How can a nanobody grip a surface where acidic side chains sit among exposed aliphatic and aromatic ones? Covering the greasy groups pays, but covering a charge without giving it a partner costs energy. This site, made of helices, strands and loops, belongs to a GmrSD restriction endonucleases C-terminal domain-containing protein from Pseudomonadota.

The target sequence, possibly one domain of the protein, is: MPYLRTDYHHWIDEDHDCQNTRQEVLISESLEPVDLDQKGCKVIGGKWYDPYTDRYFSDPFELDIDHFIPLKHAHLSGADKWSKAKKISFANDLKNPHTLIAVSKSANRSKSDKSITEWLPQNQEYHCQYIKNWLEVKQNWQLSVSDSEANFVKKELEKCND

The starting nanobody is: EVQLVESGGGLVQAGESLRLSCAASGSISNFHGMGWYRQPPGKQREGVAAILSDGSISYAESVKGRFAISKANAKNTVYLQMNSLRPEDTAVYYCKVVTPSGNYWGQGTQVTVSS

Computed backbone of the complex, before any changes:
Amino acid sequence: MPYLRTDYHHWIDEDHDCQNTRQEVLISESLEPVDLDQKGCKVIGGKWYDPYTDRYFSDPFELDIDHFIPLKHAHLSGADKWSKAKKISFANDLKNPHTLIAVSKSANRSKSDKSITEWLPQNQEYHCQYIKNWLEVKQNWQLSVSDSEANFVKKELEKCND
Amino acid sequence: EVQLVESGGGLVQAGESLRLSCAASGSISNFHGMGWYRQPPGKQREGVAAILSDGSISYAESVKGRFAISKANAKNTVYLQMNSLRPEDTAVYYCKVVTPSGNYWGQGTQVTVSS
Repeated sequence: MPYLRTDYHHWIDEDHDCQNTRQEVLISESLEPVDLDQKGCKVIGGKWYDPYTDRYFSDPFELDIDHFIPLKHAHLSGADKWSKAKKISFANDLKNPHTLIAVSKSANRSKSDKSITEWLPQNQEYHCQYIKNWLEVKQNWQLSVSDSEANFVKKELEKCND
Repeated sequence: EVQLVESGGGLVQAGESLRLSCAASGSISNFHGMGWYRQPPGKQREGVAAILSDGSISYAESVKGRFAISKANAKNTVYLQMNSLRPEDTAVYYCKVVTPSGNYWGQGTQVTVSS
């Protein structure tokens, strides 16, 4: 199946409370209680720590919600066989703790659709957790880990806390 | 990796107080932020109170003047003092910390306020 980003529709309002997936990630990840618009639907202020760059942000416009496993990488790792409904569920997954993350737009653009063997975050203190989260999200969604990914992860994790 | 354990929840009557504790498995002096969230029945999780690394403290408007967040670095513990509790404060309360390596959540503690 060819990769079509539109098969992974996001952001949806899963529980119909006017707060779509993006807003719910921003609310849960803000370091402090967020400011909402008058209708209570959109986040207009808060405080976010971007672990990719080790920087703070107060304006939600400066942030993207990153798919920790990029959608195209997931597609190439077994999501190509999923129903459209399962693809949408992955793209909007609020149930698993690391599938979605609020990060700076610049870091998200640098990461793009790259594998863990092609890109690691600028913040080296986050490398070990990034690698663990990569594996955790793939395990949660039963996505395949290539031989090159497995070798890379094994070597990098030997350097972490051991 | 940081593990968080909340305690201090329970059933109380409106107007009473509770003190929640969140014990961390490591030093909390280098966290970027620490805070409390709550999830009321049938609603989304919402922020309640936070302490940032620069010492600044913030509260949700609905709890200002009633709740107080504090930390004890020597005990690796964050506290939430909840005074003048109301039935609408009923929720599962979660502790969260933000570190350079990521965000960590506790398992939550139930607070139920009866009228």

Residues are numbered sequentially along each chain, not by an antibody scheme, and every mutation is in the nanobody. All structures and outcomes here are computed predictions, and none comes from an experiment. Each variant is built on the running best, initially the starting design, and compared with it.

What happens when L52->D in CDR2 is combined with V98->P in CDR3? The predicted effect is strongly negative. Originally both residues rest against the target's L31, and V98 also meets target Y49; the variant cannot be placed reliably on the target. A charge beside a leucine and a proline that restricts the backbone are both plausible liabilities, but their effects cannot be separated.

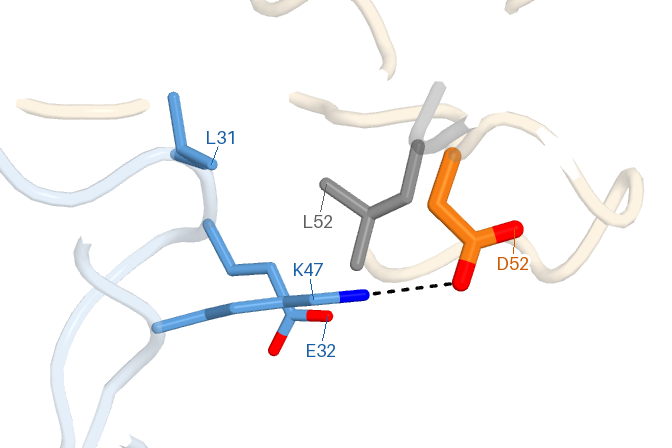
L52->D is shown near target L31, E32 and K47, with the old side chain gray, the new one orange and target residues blue, as in all close-ups. Only one of the repeated predictions is pictured each time, with dashes for its possible hydrogen bonds; a bond that most other predictions lack is treated as absent in the text.

How does S58->A in CDR2 fare together with Y104->W in CDR3? The pair is predicted to be neutral. Alanine lies against target E32 as serine did, and tryptophan only grazes target Q129, like the tyrosine before it. The nanobody's Q44 loses its hydrogen bond to target D15. The serine hydroxyl seems dispensable, and the larger ring finds no new surface.

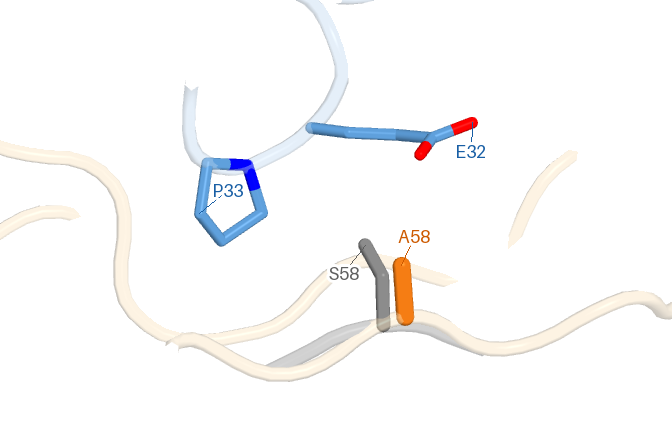
S58->A is shown with target E32 and P33.

What does G33->L in CDR1 do? Computed binding goes down sharply. The glycine just brushes target L31, and with leucine there no dependable pose emerges. The apparent gap may be too small for a side chain, or the backbone may need glycine's freedom.

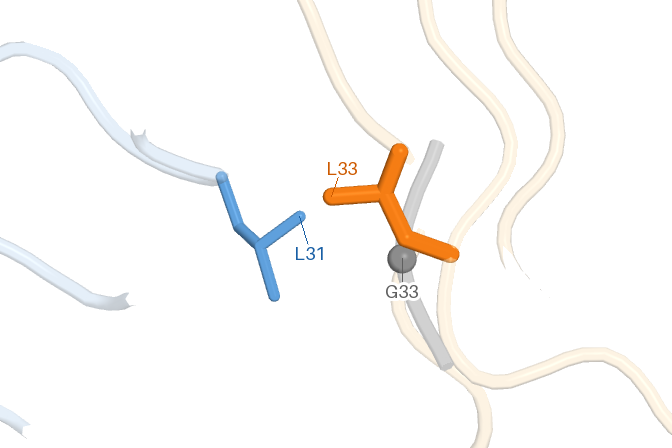
G33->L is shown with target L31.

What follows from K96->S and T99->S, both in CDR3? They are expected to hurt. K96 donates hydrogen bonds to the target backbone at S28 and E29, while T99 has only marginal contact with target Y49. The variant's placement is uncertain. Serine is probably too short to reach those backbone oxygens, though the second mutation may contribute.

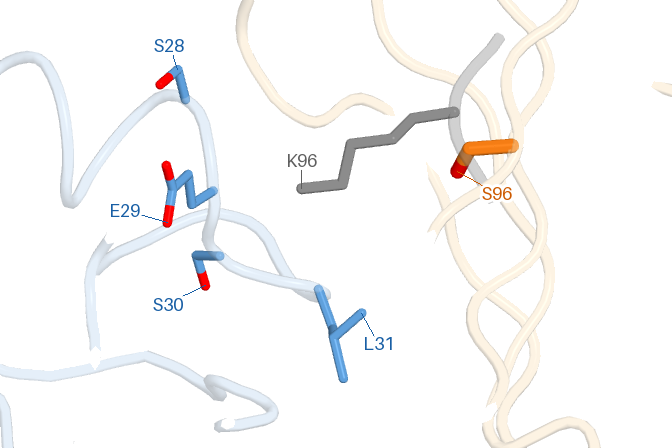
K96->S is shown with target S28, E29, S30 and L31.

How does Y104->N in CDR3 compare? Computed binding hardly moves. The tyrosine's faint touch on target Q129 gives way to no lasting contact. Elsewhere, the nanobody's L52 reaches target K47 and its Y37 slips off target S28. Since both tryptophan and asparagine are tolerated, position 104 appears peripheral.

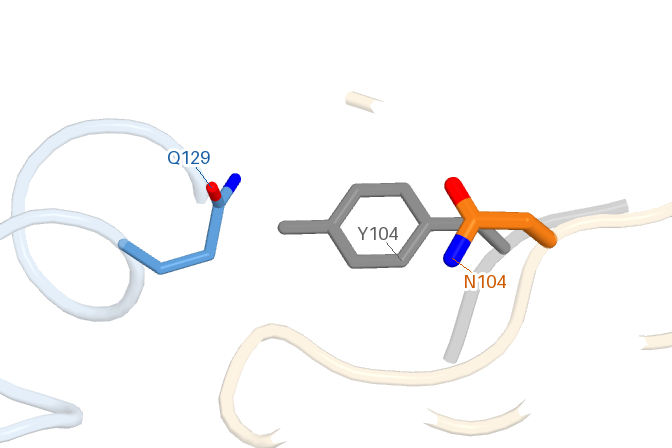
Y104->N is shown with target Q129.

What if G33->L in CDR1 is paired with T99->Q in CDR3? The variant comes out behind in the prediction. The original residues sit at the fringes of target L31 and Y49, respectively, and the new complex is too uncertain to read. Leucine at 33 is unfavorable alone, so it may well explain this loss; the smaller drop is thin evidence that glutamine helps.

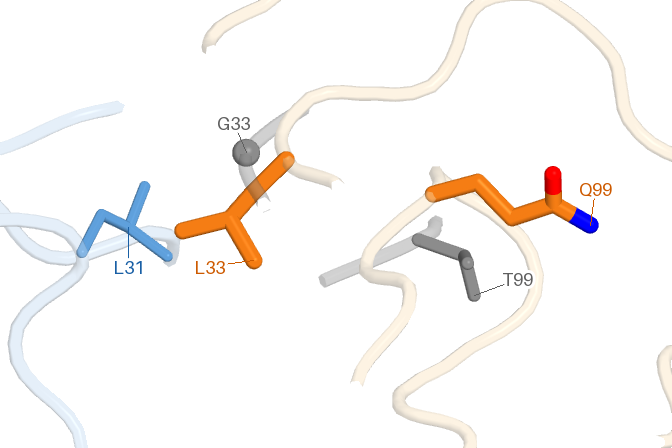
G33->L, from the variant that also has T99->Q, is shown with target L31.

What is the effect of L52->I in CDR2? It is predicted to be neutral. Isoleucine keeps leucine's contact with target L31, although the nanobody's S58 leaves target E32. An aliphatic side chain of the same size seems to do the same job, despite its different branching.

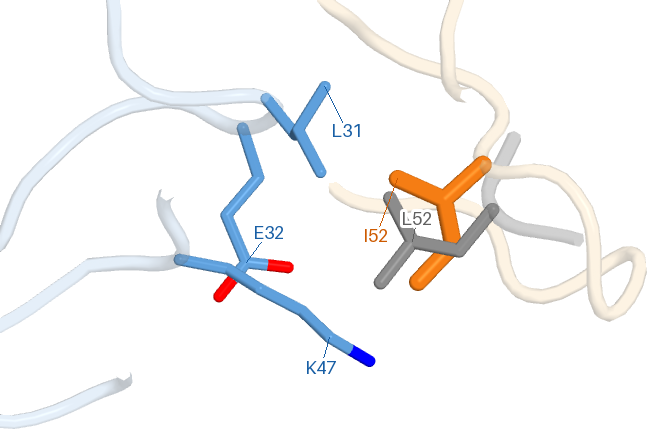
L52->I is shown with target L31, E32 and K47.

How does the design respond to A50->R in CDR2? The mutation is predicted to be highly deleterious. Alanine sits against target E32, so arginine might seem a natural charge partner, yet the variant has no convincing binding mode. A likely reading is that a space suited to a methyl group cannot hold so long a side chain.

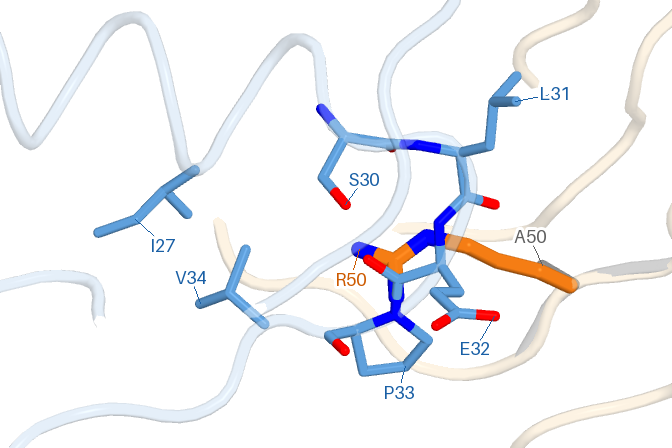
A50->R, with the variant laid onto the earlier design's pose, is shown among target I27, S30, L31, E32, P33 and V34.

What comes of T99->Y and G102->Y in CDR3? Computed binding falls steeply. T99 and G102 only skim target Y49 and Y126, respectively, and with the tyrosines in place the prediction settles on no clear pose. The rings may crowd the interface or reshape the loop, but neither can be singled out.

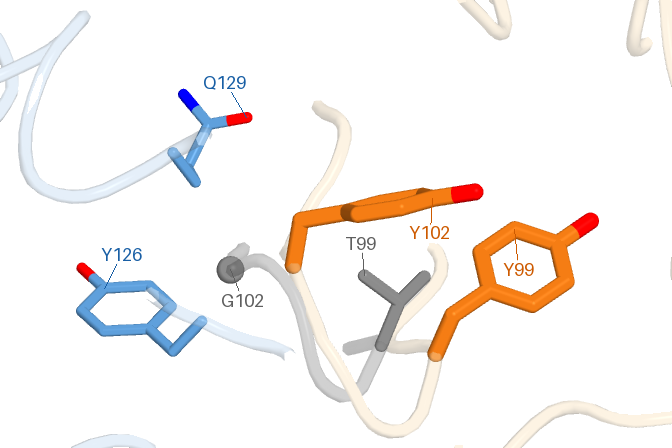
G102->Y, from the variant that also has T99->Y, is shown with target Y126 and Q129.

What does P100->K in CDR3 bring? It is expected to help. Proline simply lies against target E125, whereas lysine contacts target Y49, D54 and E125 and forms salt bridges with both acids. The nanobody's L52 also gains contact with target K47. Lysine probably suits this spot because its hydrocarbon stem can cover a ring while its charged tip reaches the carboxylates. This variant becomes the running best.

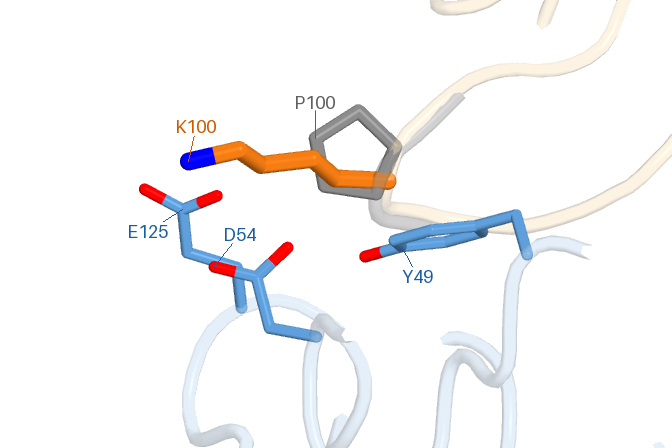
P100->K is shown with target Y49, D54 and E125.

With K100 carried forward, what do T99->D and G102->E in CDR3 do? The predicted effect is about nil. D99 gives up threonine's slight contact with target Y49. Where glycine merely skirted target Y126, E102 hydrogen-bonds to target H98, Q129 and N133 and rests against H98 and Q129. However, the nanobody's V98 leaves target Y49, and K100 loses its contact and salt bridge with target D54. Gains and losses may cancel, and the mutations are not kept.

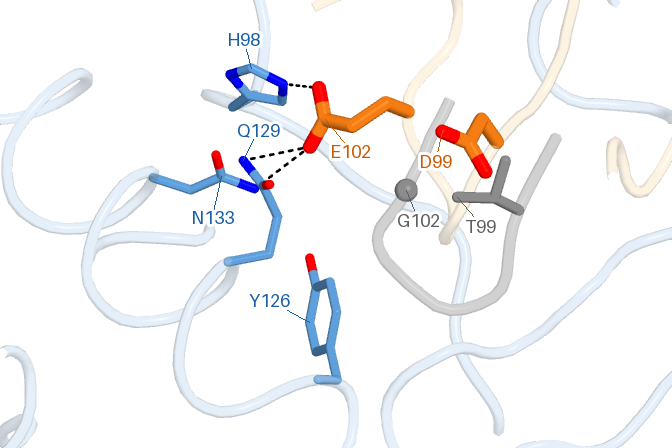
G102->E, from the variant that also has T99->D, is shown with target H98, Y126, Q129 and N133.

How does L52->F in CDR2 fare? It comes out far behind in the prediction. Leucine fits against target L31 and K47, but the phenylalanine variant finds no trustworthy position. Taken with the tolerated isoleucine and the unfavorable aspartate-containing variant, this suggests that position 52 needs the right size and shape as well as hydrophobicity.

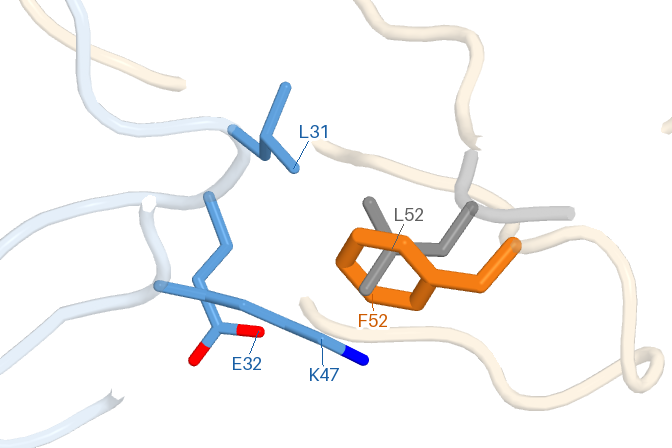
L52->F is shown with target L31, E32 and K47.

What about G33->T in CDR1? The predicted effect is strongly negative. Glycine's light touch on target L31 is replaced by an unresolved interface. Threonine is smaller and more polar than leucine, yet both are unfavorable, which supports the inference that this position has little tolerance for a side chain.

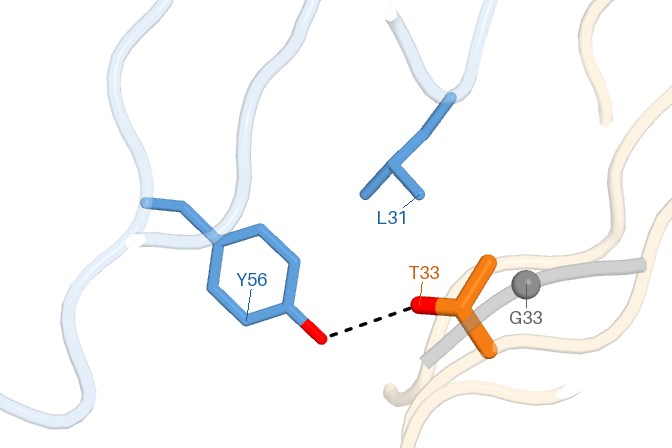
G33->T is shown with target L31 and Y56.

What results from S53->G in CDR2? Computed binding stays about level. Serine is at the very edge of target Y56, and glycine makes no consistent contact. The nanobody's W105 picks up target S28, while S58 and K100 no longer lie against target E32 and D54, respectively. The serine seems to contribute little, and the running best is unchanged.

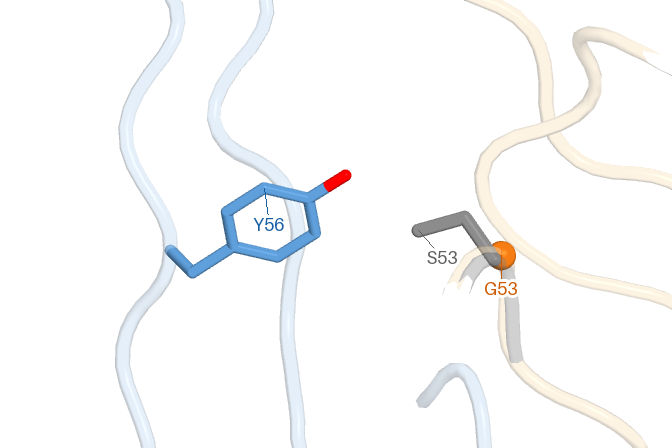
S53->G is shown with target Y56.

How do K96->Y and N103->T in CDR3 work out? They are expected to hurt considerably. Lysine's hydrogen bond to the target backbone at S28 is exchanged for one from tyrosine to the backbone at L31, and T103 loses asparagine's glancing contact with target E29. Framework Y37 gains hydrogen bonds to the target backbone at I27 and S28, so the contacts alone do not explain the drop. Both variants lacking K96 fall behind, hinting that its charge and reach matter, though each has a second mutation.

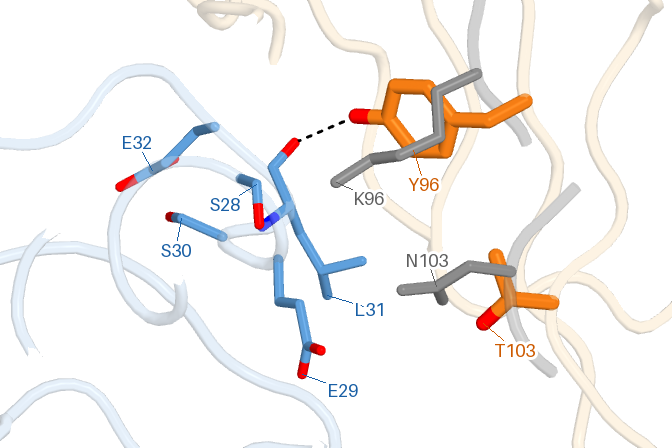
K96->Y, from the variant that also has N103->T, is shown with target S28, E29, S30, L31 and E32.

What is the result of S101->F with N103->I in CDR3? The pair is predicted to be beneficial. F101, like the serine, only brushes target E125, Y126 and Q129, but I103 settles against target E29, which asparagine hardly reached. The nanobody's Y37 gains a hydrogen bond to the target backbone at I27, and W105 meets target S28. Meanwhile S58, A60 and K100 lose their packing against target E32, P33 and D54, respectively. Covering the hydrocarbon part of E29 may help, but neither mutation is tested alone. Both join K100 in the running best.

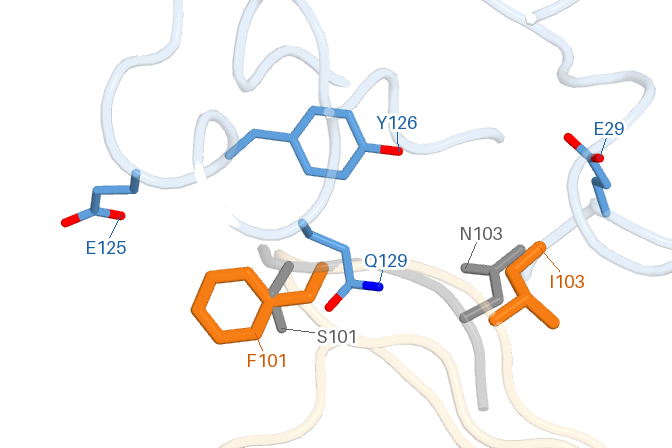
S101->F and N103->I are shown with target E29, E125, Y126 and Q129.

On this background, what does H32->L in CDR1 do? Computed binding goes up sharply. Histidine lies against target Y49 and Y56 and hydrogen-bonds to Y56; leucine keeps contact with both rings without that bond. The nanobody's Y37 now rests on target I27, and L52 and S58 on target E32, while A50 leaves E32 and K100 loses its salt bridge to target E125. The tyrosines probably favor a nonpolar partner, which is cheaper to strip of water than histidine. The mutation is kept.

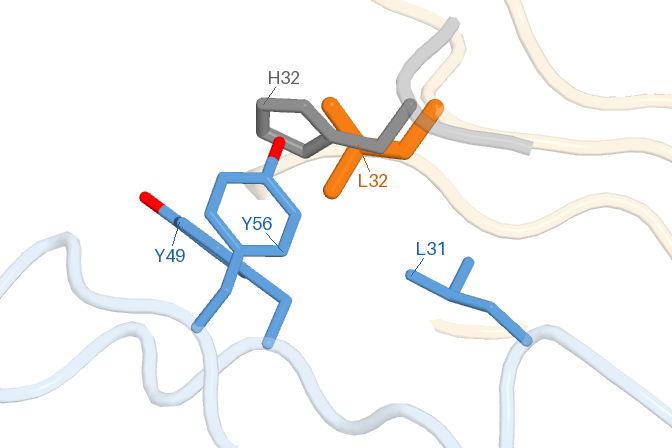
H32->L is shown with target L31, Y49 and Y56.

The best design overall carries H32->L, P100->K, S101->F and N103->I. It comes out far ahead of the start in the prediction, and its interface is modelled with confidence.

Its sequence is: EVQLVESGGGLVQAGESLRLSCAASGSISNFLGMGWYRQPPGKQREGVAAILSDGSISYAESVKGRFAISKANAKNTVYLQMNSLRPEDTAVYYCKVVTKFGIYWGQGTQVTVSS

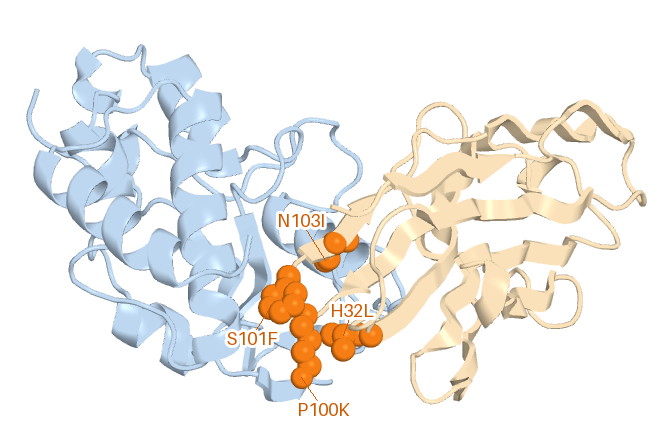
The whole final complex is shown with the target pale blue, the nanobody pale orange and the side chains that differ from the start as orange spheres.

For this target, the predictions favor medium-sized aliphatic side chains on the nonpolar patches: leucine at nanobody position 32 against target Y49 and Y56, and leucine or isoleucine at 52 against target L31, which the nanobody's V98 also covers. They favor lysine at 100, lying on target Y49 and pairing with D54, and retaining lysine at 96, which in the best design bonds to the target backbone at S28 and S30. Hydrophobic F101 and I103, supported only as a pair, rest on target Q129 and E29.

The framework takes part too, although it is never varied: Y37 bonds to the target backbone at I27 and S30, Q44 bonds to target D15, and W105 lies against target S28. Nanobody positions 53, 58 and 104 appear tolerant of the substitutions tried.

The predictions argue against replacing glycine at 33, and against arginine at 50 or phenylalanine at 52. They also disfavor aspartate at 52 combined with proline at 98, and tyrosines at 99 and 102 together. A nearby acid or an extra hydrogen bond does not guarantee better predicted binding here; the side chain apparently has to fit the available space first.